User: The target is the sulfate transporter/antisigma-factor antagonist STAS from Desulfocurvibacter africanus: MGNCEKVDDRLVLSGEFTIEHAADLKAFLAEAAAAGGPGLVDLTQVTRAGISLFQLLISFATTMEASGFDVRFTGLNEYLTSLAETAGVRDALAPHIAEGG

The starting design is a 77-residue minibinder: SSYKKFFLGLGNEELYEILESMSEEELEKKVKEVASSPEVRKAVEKLIKKAKSKGFDEKQILEIVYYRLFKSIFPPL

Modelled complex:
Amino acid sequence: MGNCEKVDDRLVLSGEFTIEHAADLKAFLAEAAAAGGPGLVDLTQVTRAGISLFQLLISFATTMEASGFDVRFTGLNEYLTSLAETAGVRDALAPHIAEGG
Amino acid sequence: SSYKKFFLGLGNEELYEILESMSEEELEKKVKEVASSPEVRKAVEKLIKKAKSKGFDEKQILEIVYYRLFKSIFPPL
């Protein structure tokens, strides 16, 4: 089960984000978007994911950008990258991936 | 609808909740494309084999297949 927490100027996701809990993650991201951010999403501590994680992150970015806020994802590790590439979602994520990551 | 039951047959009820955001016309069109195309069915089989070889579990594989078939994005938050 994953945890989603606002820490300073970023949203920190930790643990597992699978389809079974996509509704909970959607609710957290919707609340963050309504609050105006933050728009930096730290994925460093994500240990397990389904494609629903990436889809919800893209929806979050779309929602935030419609409100005038930029969104960046940081901390994509080899596991998350392999998952995104296998599913063919990497290109949709690419515009939001932080350069230093 | 029979199209929602098709996706439930892929074995993930949580994915069904996500599909509720799609119109019945969108679902019907996508299912017809999959059902009528041997190339698409073969591509799905190859994708499942690839994902298994990378160590992804059954639920991850279902999500991978769903995304590759429908690329429809979650509705906005």
């Amino acid at each position: 089960m994953g945890n989603c927490e606002k820490v300073d100027d970023r949203l920190v996701l930790s643990g597992e984000f699978t389809i079974e809990h996509a509704a909970d993650l959607k609710a957290f991201l919707a609340e963050a978007a309504a609050a105006g951010g933050p728009g930096l999403v730290d994925l460093t501590q994500v240990t397990r994911a389904g494609i629903s994680l990436f889809q919800l992150l893209i929806s979050f970015a779309t929602t935030m950008e419609a409100s005038g806020f930029d969104v960046r994802f940081t901390g994509l590790n080899e596991y998350l990258t392999s998952l995104a590439e296998t599913a063919g979602v990497r290109d949709a994520l690419a515009p939001h991936i932080a350069e230093g990551g | 609808s029979s199209y929602k039951k098709f996706f439930l047959g892929l074995g993930n009820e949580e994915l069904y909740e996500i599909l509720e955001s799609m119109s019945e016309e969108e679902l019907e069109k996508k299912v017809k494309e999959v059902a009528s195309s041997p190339e698409v069915r073969k591509a799905v089989e190859k994708l499942i084999k690839k994902a298994k070889s990378k160590g992804f579990d059954e639920k991850q594989i279902l999500e991978i297949v769903y995304y590759r078939l429908f690329k429809s994005i979650f509705p906005p938050l």

Where do they meet?

Model: The binder's fifth helix lies against target Ile19, Gly50, Ile51 and Ser52. Beside them is a largely nonpolar target patch of Tyr79, Leu83, Thr86 and Ala87, and the target's Glu20 and Arg48 offer charges. All structures and outcomes here are computed, with nothing measured experimentally. Each candidate is made from the template, the best design so far, and compared with it.

User: What does E63A do?

Model: Binder Glu63, in helix 5, hydrogen-bonds to the backbone of target Ile19, Ile51 and Ser52 and to the Ser52 side chain. The candidate ranks far worse and has no reliable pose. Alanine cannot make those bonds, which probably anchor the helix.

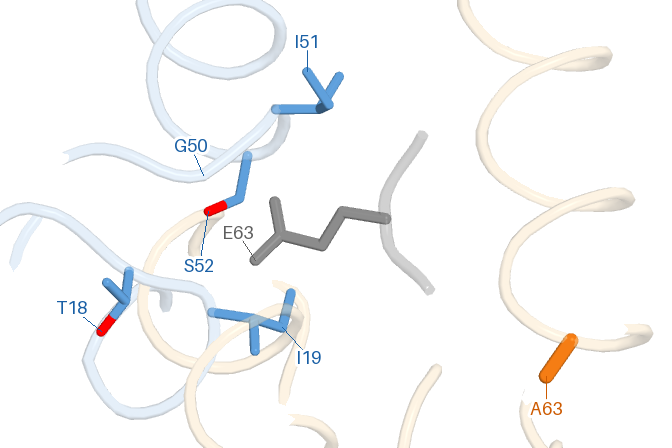
E63A overlaid on the earlier pose by target Thr18, Ile19, Gly50, Ile51 and Ser52, with the old side chain gray, the new orange and target residues blue. In every panel, a dashed line is a polar contact in that particular model; the text goes by what most predictions agree on, which may be fewer bonds.

User: And Y66E, on the same helix?

Model: Binder Tyr66 only grazes target Gln55. This ranks worse, and the binder's placement becomes uncertain. So faint a contact does not explain the loss.

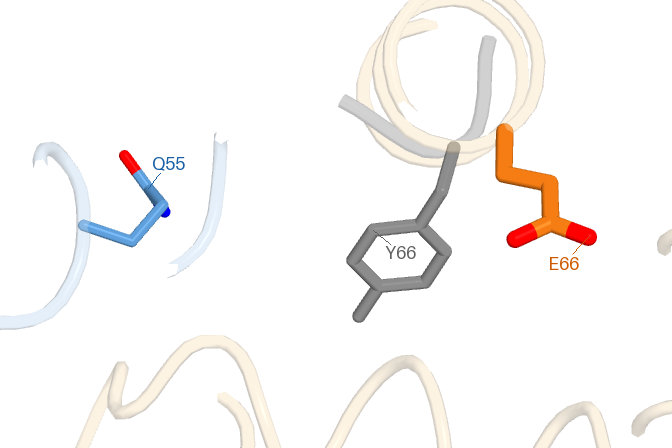
Y66E beside target Gln55.

User: What about E63R+I73L?

Model: Binder Glu63 holds the target backbone, while Ile73, further along helix 5, brushes target Ile58 and Ser59. The pair ranks far worse, without a dependable pose. Arginine likely cannot replace a hydrogen-bond acceptor, though its effect is not separated from leucine's.

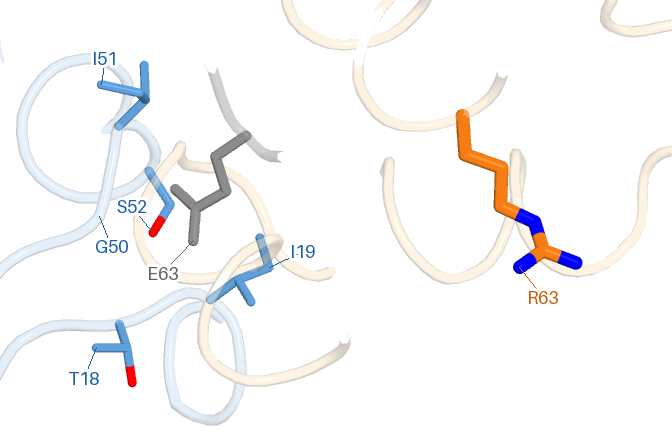
E63R overlaid on the earlier pose by target Thr18, Ile19, Gly50, Ile51 and Ser52.

User: How does F56S fare?

Model: Binder Phe56, in the loop before helix 5, rests against target Tyr79, Leu83 and Thr86. Serine ranks far worse. No clear pose emerges, plausibly because a small polar group cannot cover that patch.

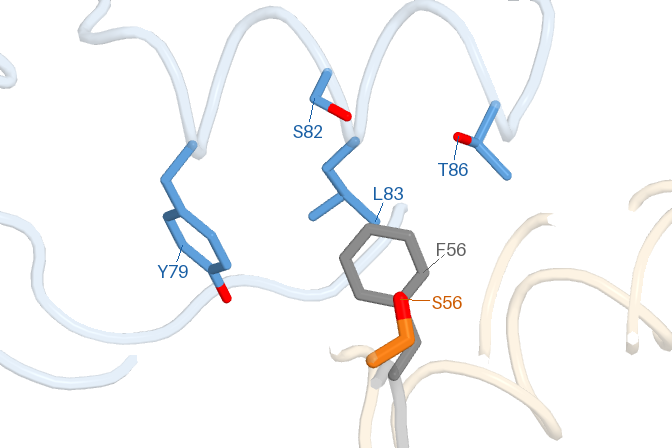
F56S with target Tyr79, Ser82, Leu83 and Thr86.

User: What happens with K59E+R68F?

Model: In helix 5, binder Lys59 forms a salt bridge with target Glu20, and binder Arg68 bonds to the target's Thr86 backbone and touches its Ala87. The ranking is about the same, so the template stays. In a shifted pose, binder Glu59 pairs with target Arg48 but nears target Glu20, so attraction and repulsion may cancel. The new phenylalanine finds no lasting partner.

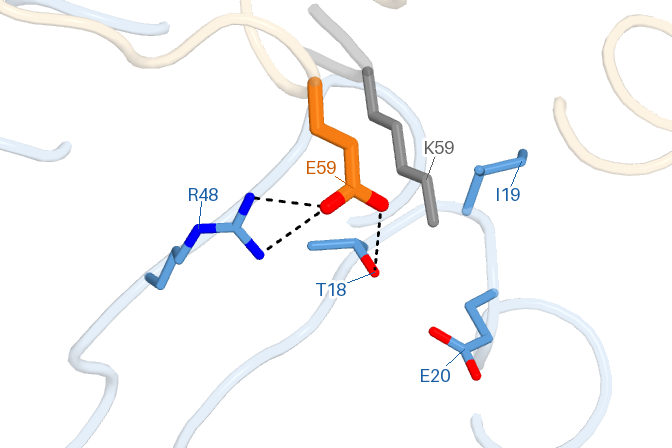
K59E among target Thr18, Ile19, Glu20 and Arg48.

User: And R68F alone?

Model: This removes the same arginine from target Thr86 and Ala87, and it too ranks level with the template. The pose again shifts, with binder Phe6 reaching target Ile19 and binder Phe74 leaving target Ser52 and Leu56. The arginine's contacts appear dispensable.

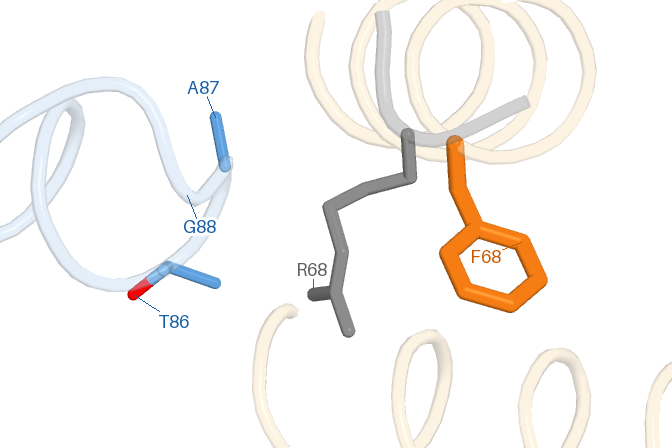
R68F near target Thr86, Ala87 and Gly88.

User: What of I64A+F74W?

Model: Binder Ile64, in helix 5, nestles among target Ile51, Leu83, Thr86 and Ala87. Binder Phe74, in the tail loop, lies on target Ser52, Gln55 and Leu56. The candidate ranks worse and cannot be placed with confidence. Alanine may leave a cavity, or tryptophan may crowd its neighbors.

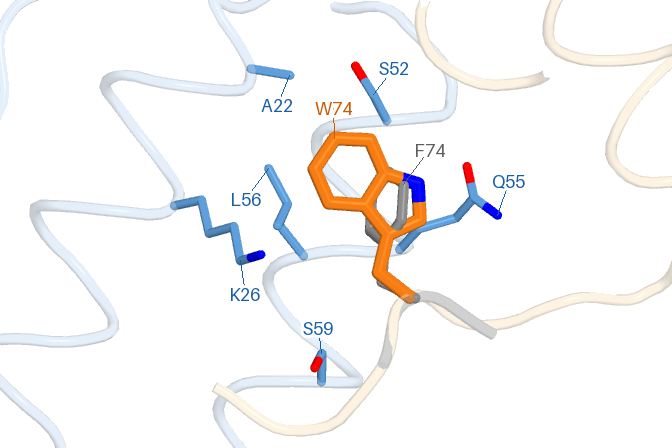
F74W with target Ala22, Lys26, Ser52, Gln55, Leu56 and Ser59.

User: What does G9V+L62E do?

Model: Neither binder residue, Gly9 in helix 1 or Leu62 in helix 5, touches the target consistently. The pair ranks better and becomes the template. Binder Val9 meets target Ile19, Ala22 and Leu56, while binder Glu62 makes no regular contact. The pose shifts, engaging binder Phe6 and Leu10 at the cost of some packing by binder Arg68 and Phe74. Valine's added nonpolar surface is a plausible cause, but neither substitution is tested alone.

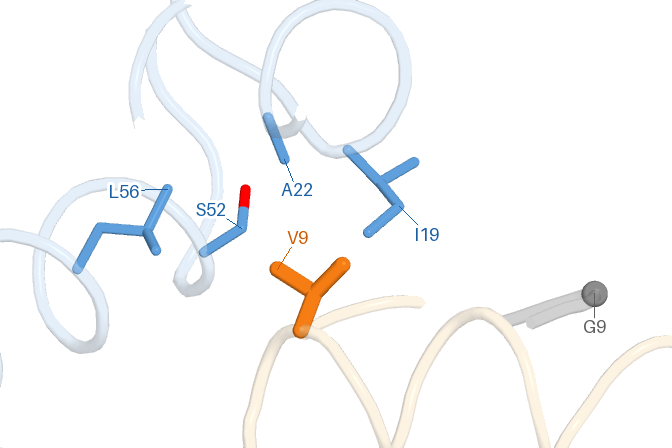
G9V by target Ile19, Ala22, Ser52 and Leu56, with the old binder overlaid on the new pose.

User: How about Q60E?

Model: Binder Gln60, in helix 5, hydrogen-bonds to the target's Ala49 backbone and Tyr79. Glutamate ranks better and is carried forward. It gives up the backbone bond but both bonds to and presses against Tyr79. A carboxylate may be the better acceptor for that tyrosine's hydroxyl.

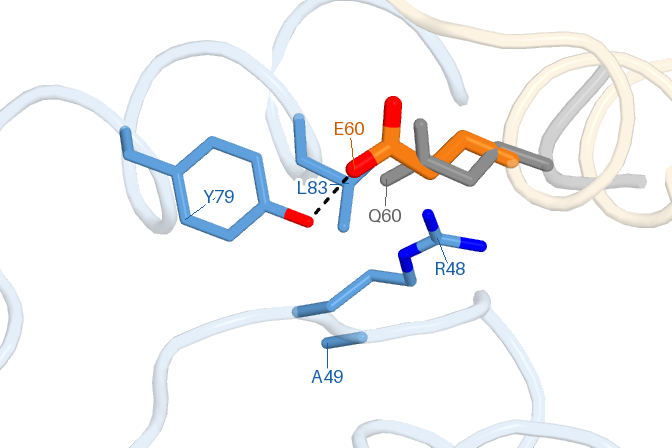
Q60E with target Arg48, Ala49, Tyr79 and Leu83.

User: And L10V?

Model: Binder Leu10, in helix 1, leans on target Gln55. The ranking hardly moves, and leucine stays. Valine keeps that contact, so the shorter side chain seems to cost little.

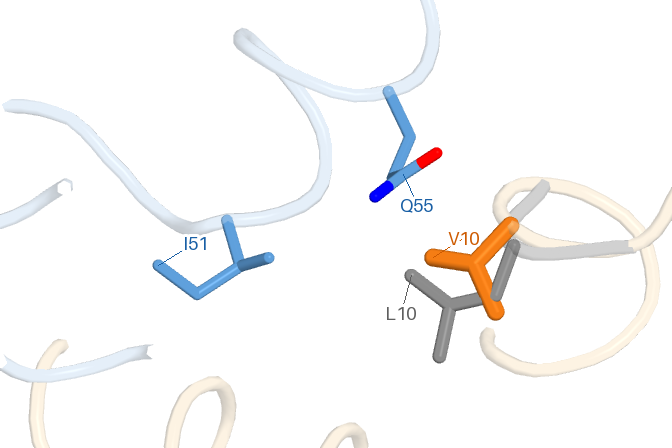
L10V beside target Ile51 and Gln55.

User: What comes of A51Q?

Model: Binder Ala51, in helix 4, just reaches target Thr86. This candidate ranks far worse, with no trustworthy pose. There may be too little room for glutamine.

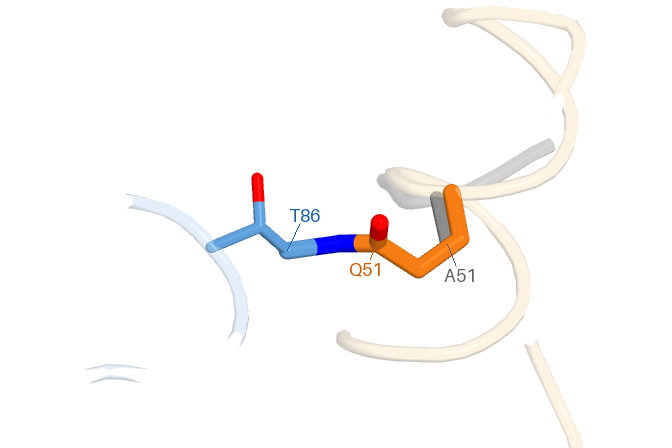
A51Q beside target Thr86.

User: And V44I, also in helix 4?

Model: Binder Val44 has no persistent target contact. The candidate ranks about even and is not kept. Isoleucine also stays off the interface, where an extra methyl group is apparently tolerated.

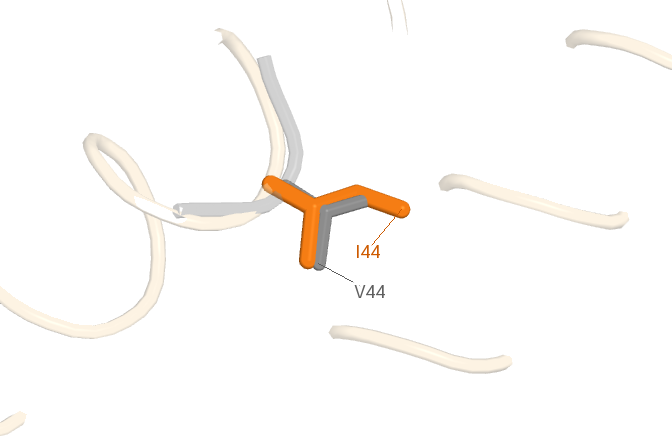
V44I, with no target residue close enough to draw.

User: What about L10P+K59E?

Model: Binder Leu10 touches target Gln55. In this template, binder Lys59 pairs with target Glu16 and lies against target Thr18 and Arg48. Together the substitutions rank worse. Proline contacts target Ile58, glutamate bridges to target Arg48, and binder Val9 loses target Ile19 and Ser52. Proline, which lacks the backbone hydrogen a helix uses, is the likelier culprit and may distort helix 1.

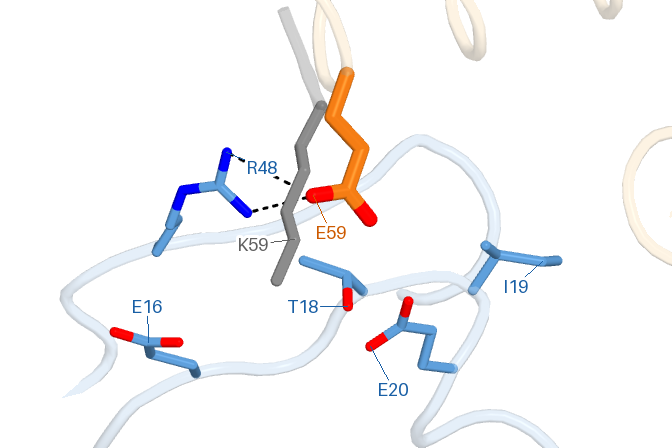
K59E among target Glu16, Thr18, Ile19, Glu20 and Arg48.

User: How does L10F fare?

Model: It replaces that same leucine against target Gln55. The candidate ranks better and is the new template. Binder Phe10 settles on target Ile51 instead, so the larger ring probably reaches a more suitable, nonpolar partner than leucine or valine does.

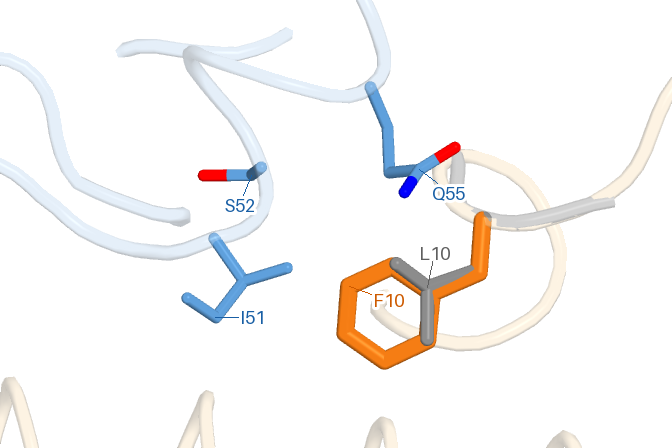
L10F with target Ile51, Ser52 and Gln55.

User: What does A51L do?

Model: Binder Ala51 still only skims target Thr86. Leucine ranks far worse. It does pack against that threonine, as does binder Lys54, but binder Glu63 loses its packing on target Ile51. Since polar glutamine and nonpolar leucine both do badly, size is the likely problem.

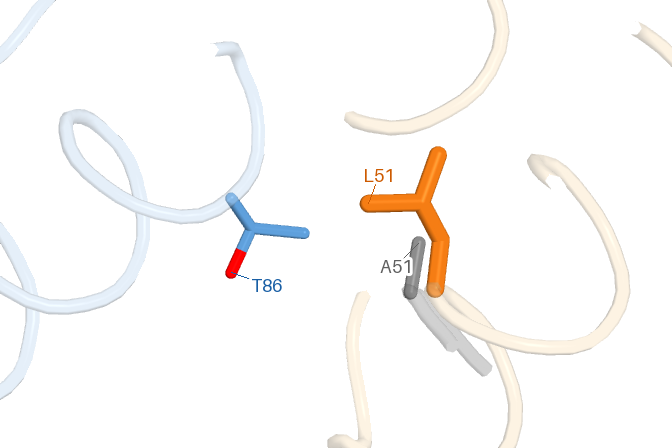
A51L beside target Thr86.

User: And K59E alone?

Model: Binder Lys59 now simply lies along target Arg48. The ranking is essentially unchanged, so lysine remains. Glutamate gains a hydrogen bond to target Thr18 and a salt bridge to target Arg48, perhaps offset by repulsion from target Glu20. This also supports blaming proline in L10P+K59E.

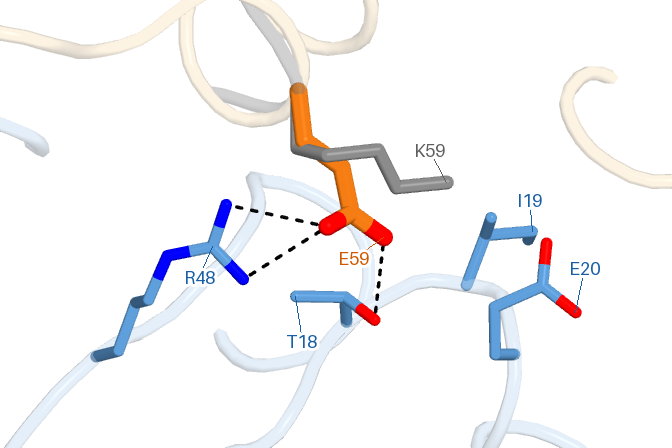
K59E with target Thr18, Ile19, Glu20 and Arg48.

User: What happens with E13I+F56L?

Model: Binder Glu13, in helix 2, has no stable target partner, while binder Phe56 covers target Tyr79, Ser82, Leu83 and Thr86. The pair ranks far worse. Isoleucine gains no steady contact, and leucine retains only target Leu83. Lost coverage is the probable cause, in line with F56S, although E13I may contribute.

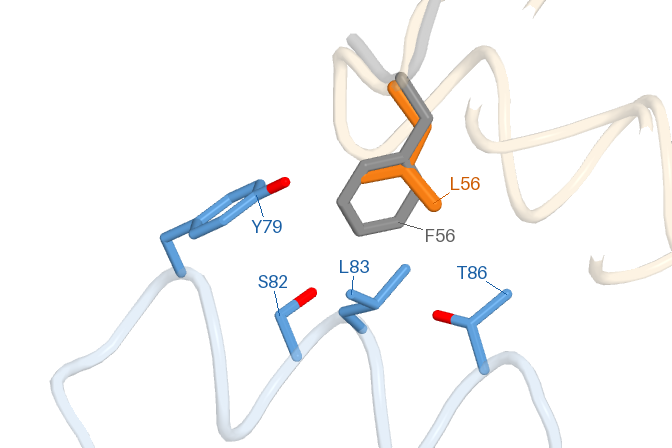
F56L with target Tyr79, Ser82, Leu83 and Thr86.

User: How about E60M?

Model: Binder Glu60 bonds to and rests on target Tyr79. With methionine, the design ranks far worse. The side chain lies instead on target Thr18, Ala49 and Gly50, and binder Lys59 leaves target Arg48. The new packing seemingly cannot replace the tyrosine hydrogen bond that both glutamine and glutamate make.

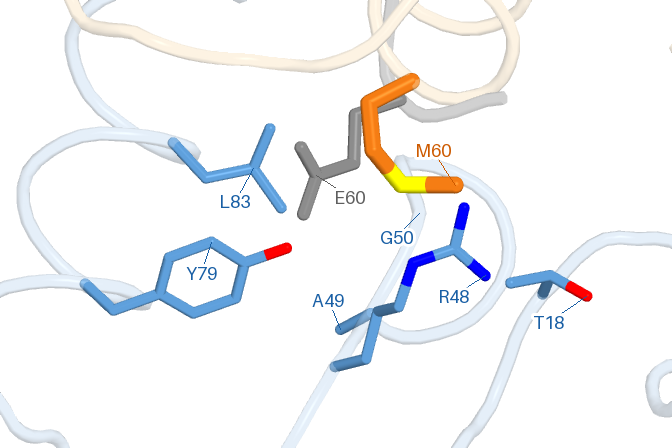
E60M among target Thr18, Arg48, Ala49, Gly50, Tyr79 and Leu83.

User: And E63F+I64S?

Model: Binder Glu63 bonds to target Ile19, Ile51 and Ser52, and binder Ile64 sits against target Ile51, Leu83 and Ala87. This ranks far worse and yields no convincing pose. It puts a nonpolar ring at a polar site and a small polar group at a nonpolar one, and either mismatch could be responsible.

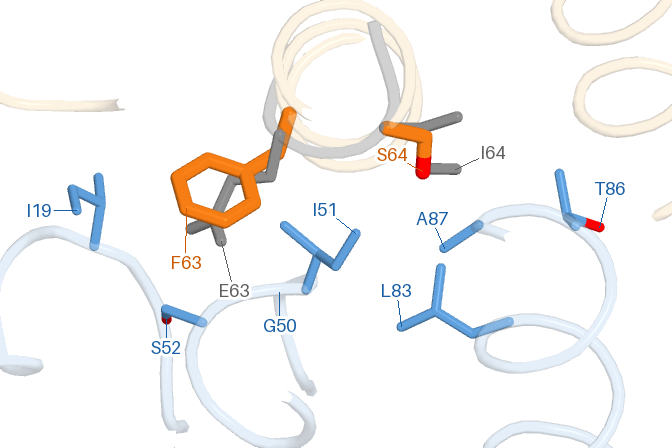
E63F+I64S with target Ile19, Gly50, Ile51, Ser52, Leu83, Thr86 and Ala87.

User: Which design is best overall?

Model: The one carrying G9V+L10F+Q60E+L62E, which ranks far better than the start and has a moderately confident predicted interface: SSYKKFFLVFGNEELYEILESMSEEELEKKVKEVASSPEVRKAVEKLIKKAKSKGFDEKEIEEIVYYRLFKSIFPPL

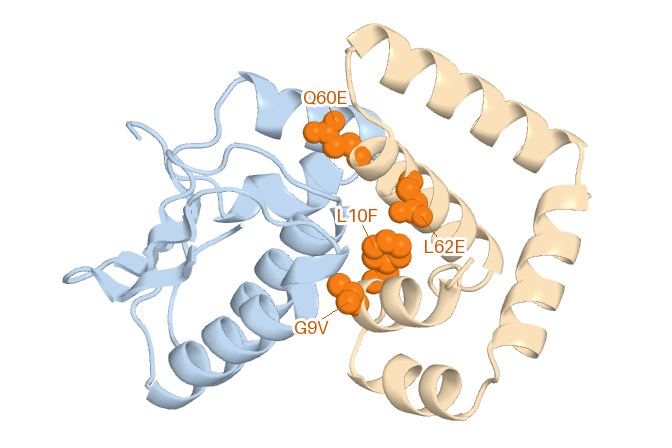
The whole final complex, with the target pale blue, the binder pale orange and side chains that differ from the start as orange spheres.

User: What does this target want from a binder?

Model: The predictions favor polar anchors flanked by nonpolar packing. The anchors are glutamate at binder position 63, accepting hydrogen bonds from the backbone of target Ile19, Ile51 and Ser52, and glutamate at binder position 60, bonding to target Tyr79. Around them, binder Phe56 spreads a broad ring over the target's Tyr79 and Leu83 patch, and binder Phe10 reaches target Ile51. Branched nonpolar side chains at binder positions 9 and 64 also appear favored, though that evidence comes from paired substitutions. Binder Tyr67 contacts target Ile51, Gln55 and Val89 but is never varied.

Binder positions 44, 59 and 68 tolerate the replacements tried, and a new salt bridge beside a like charge brings no predicted gain. The predictions argue against removing either anchor, shrinking binder Phe56, enlarging binder Ala51, swapping binder Tyr66 for glutamate and, probably, placing proline in helix 1.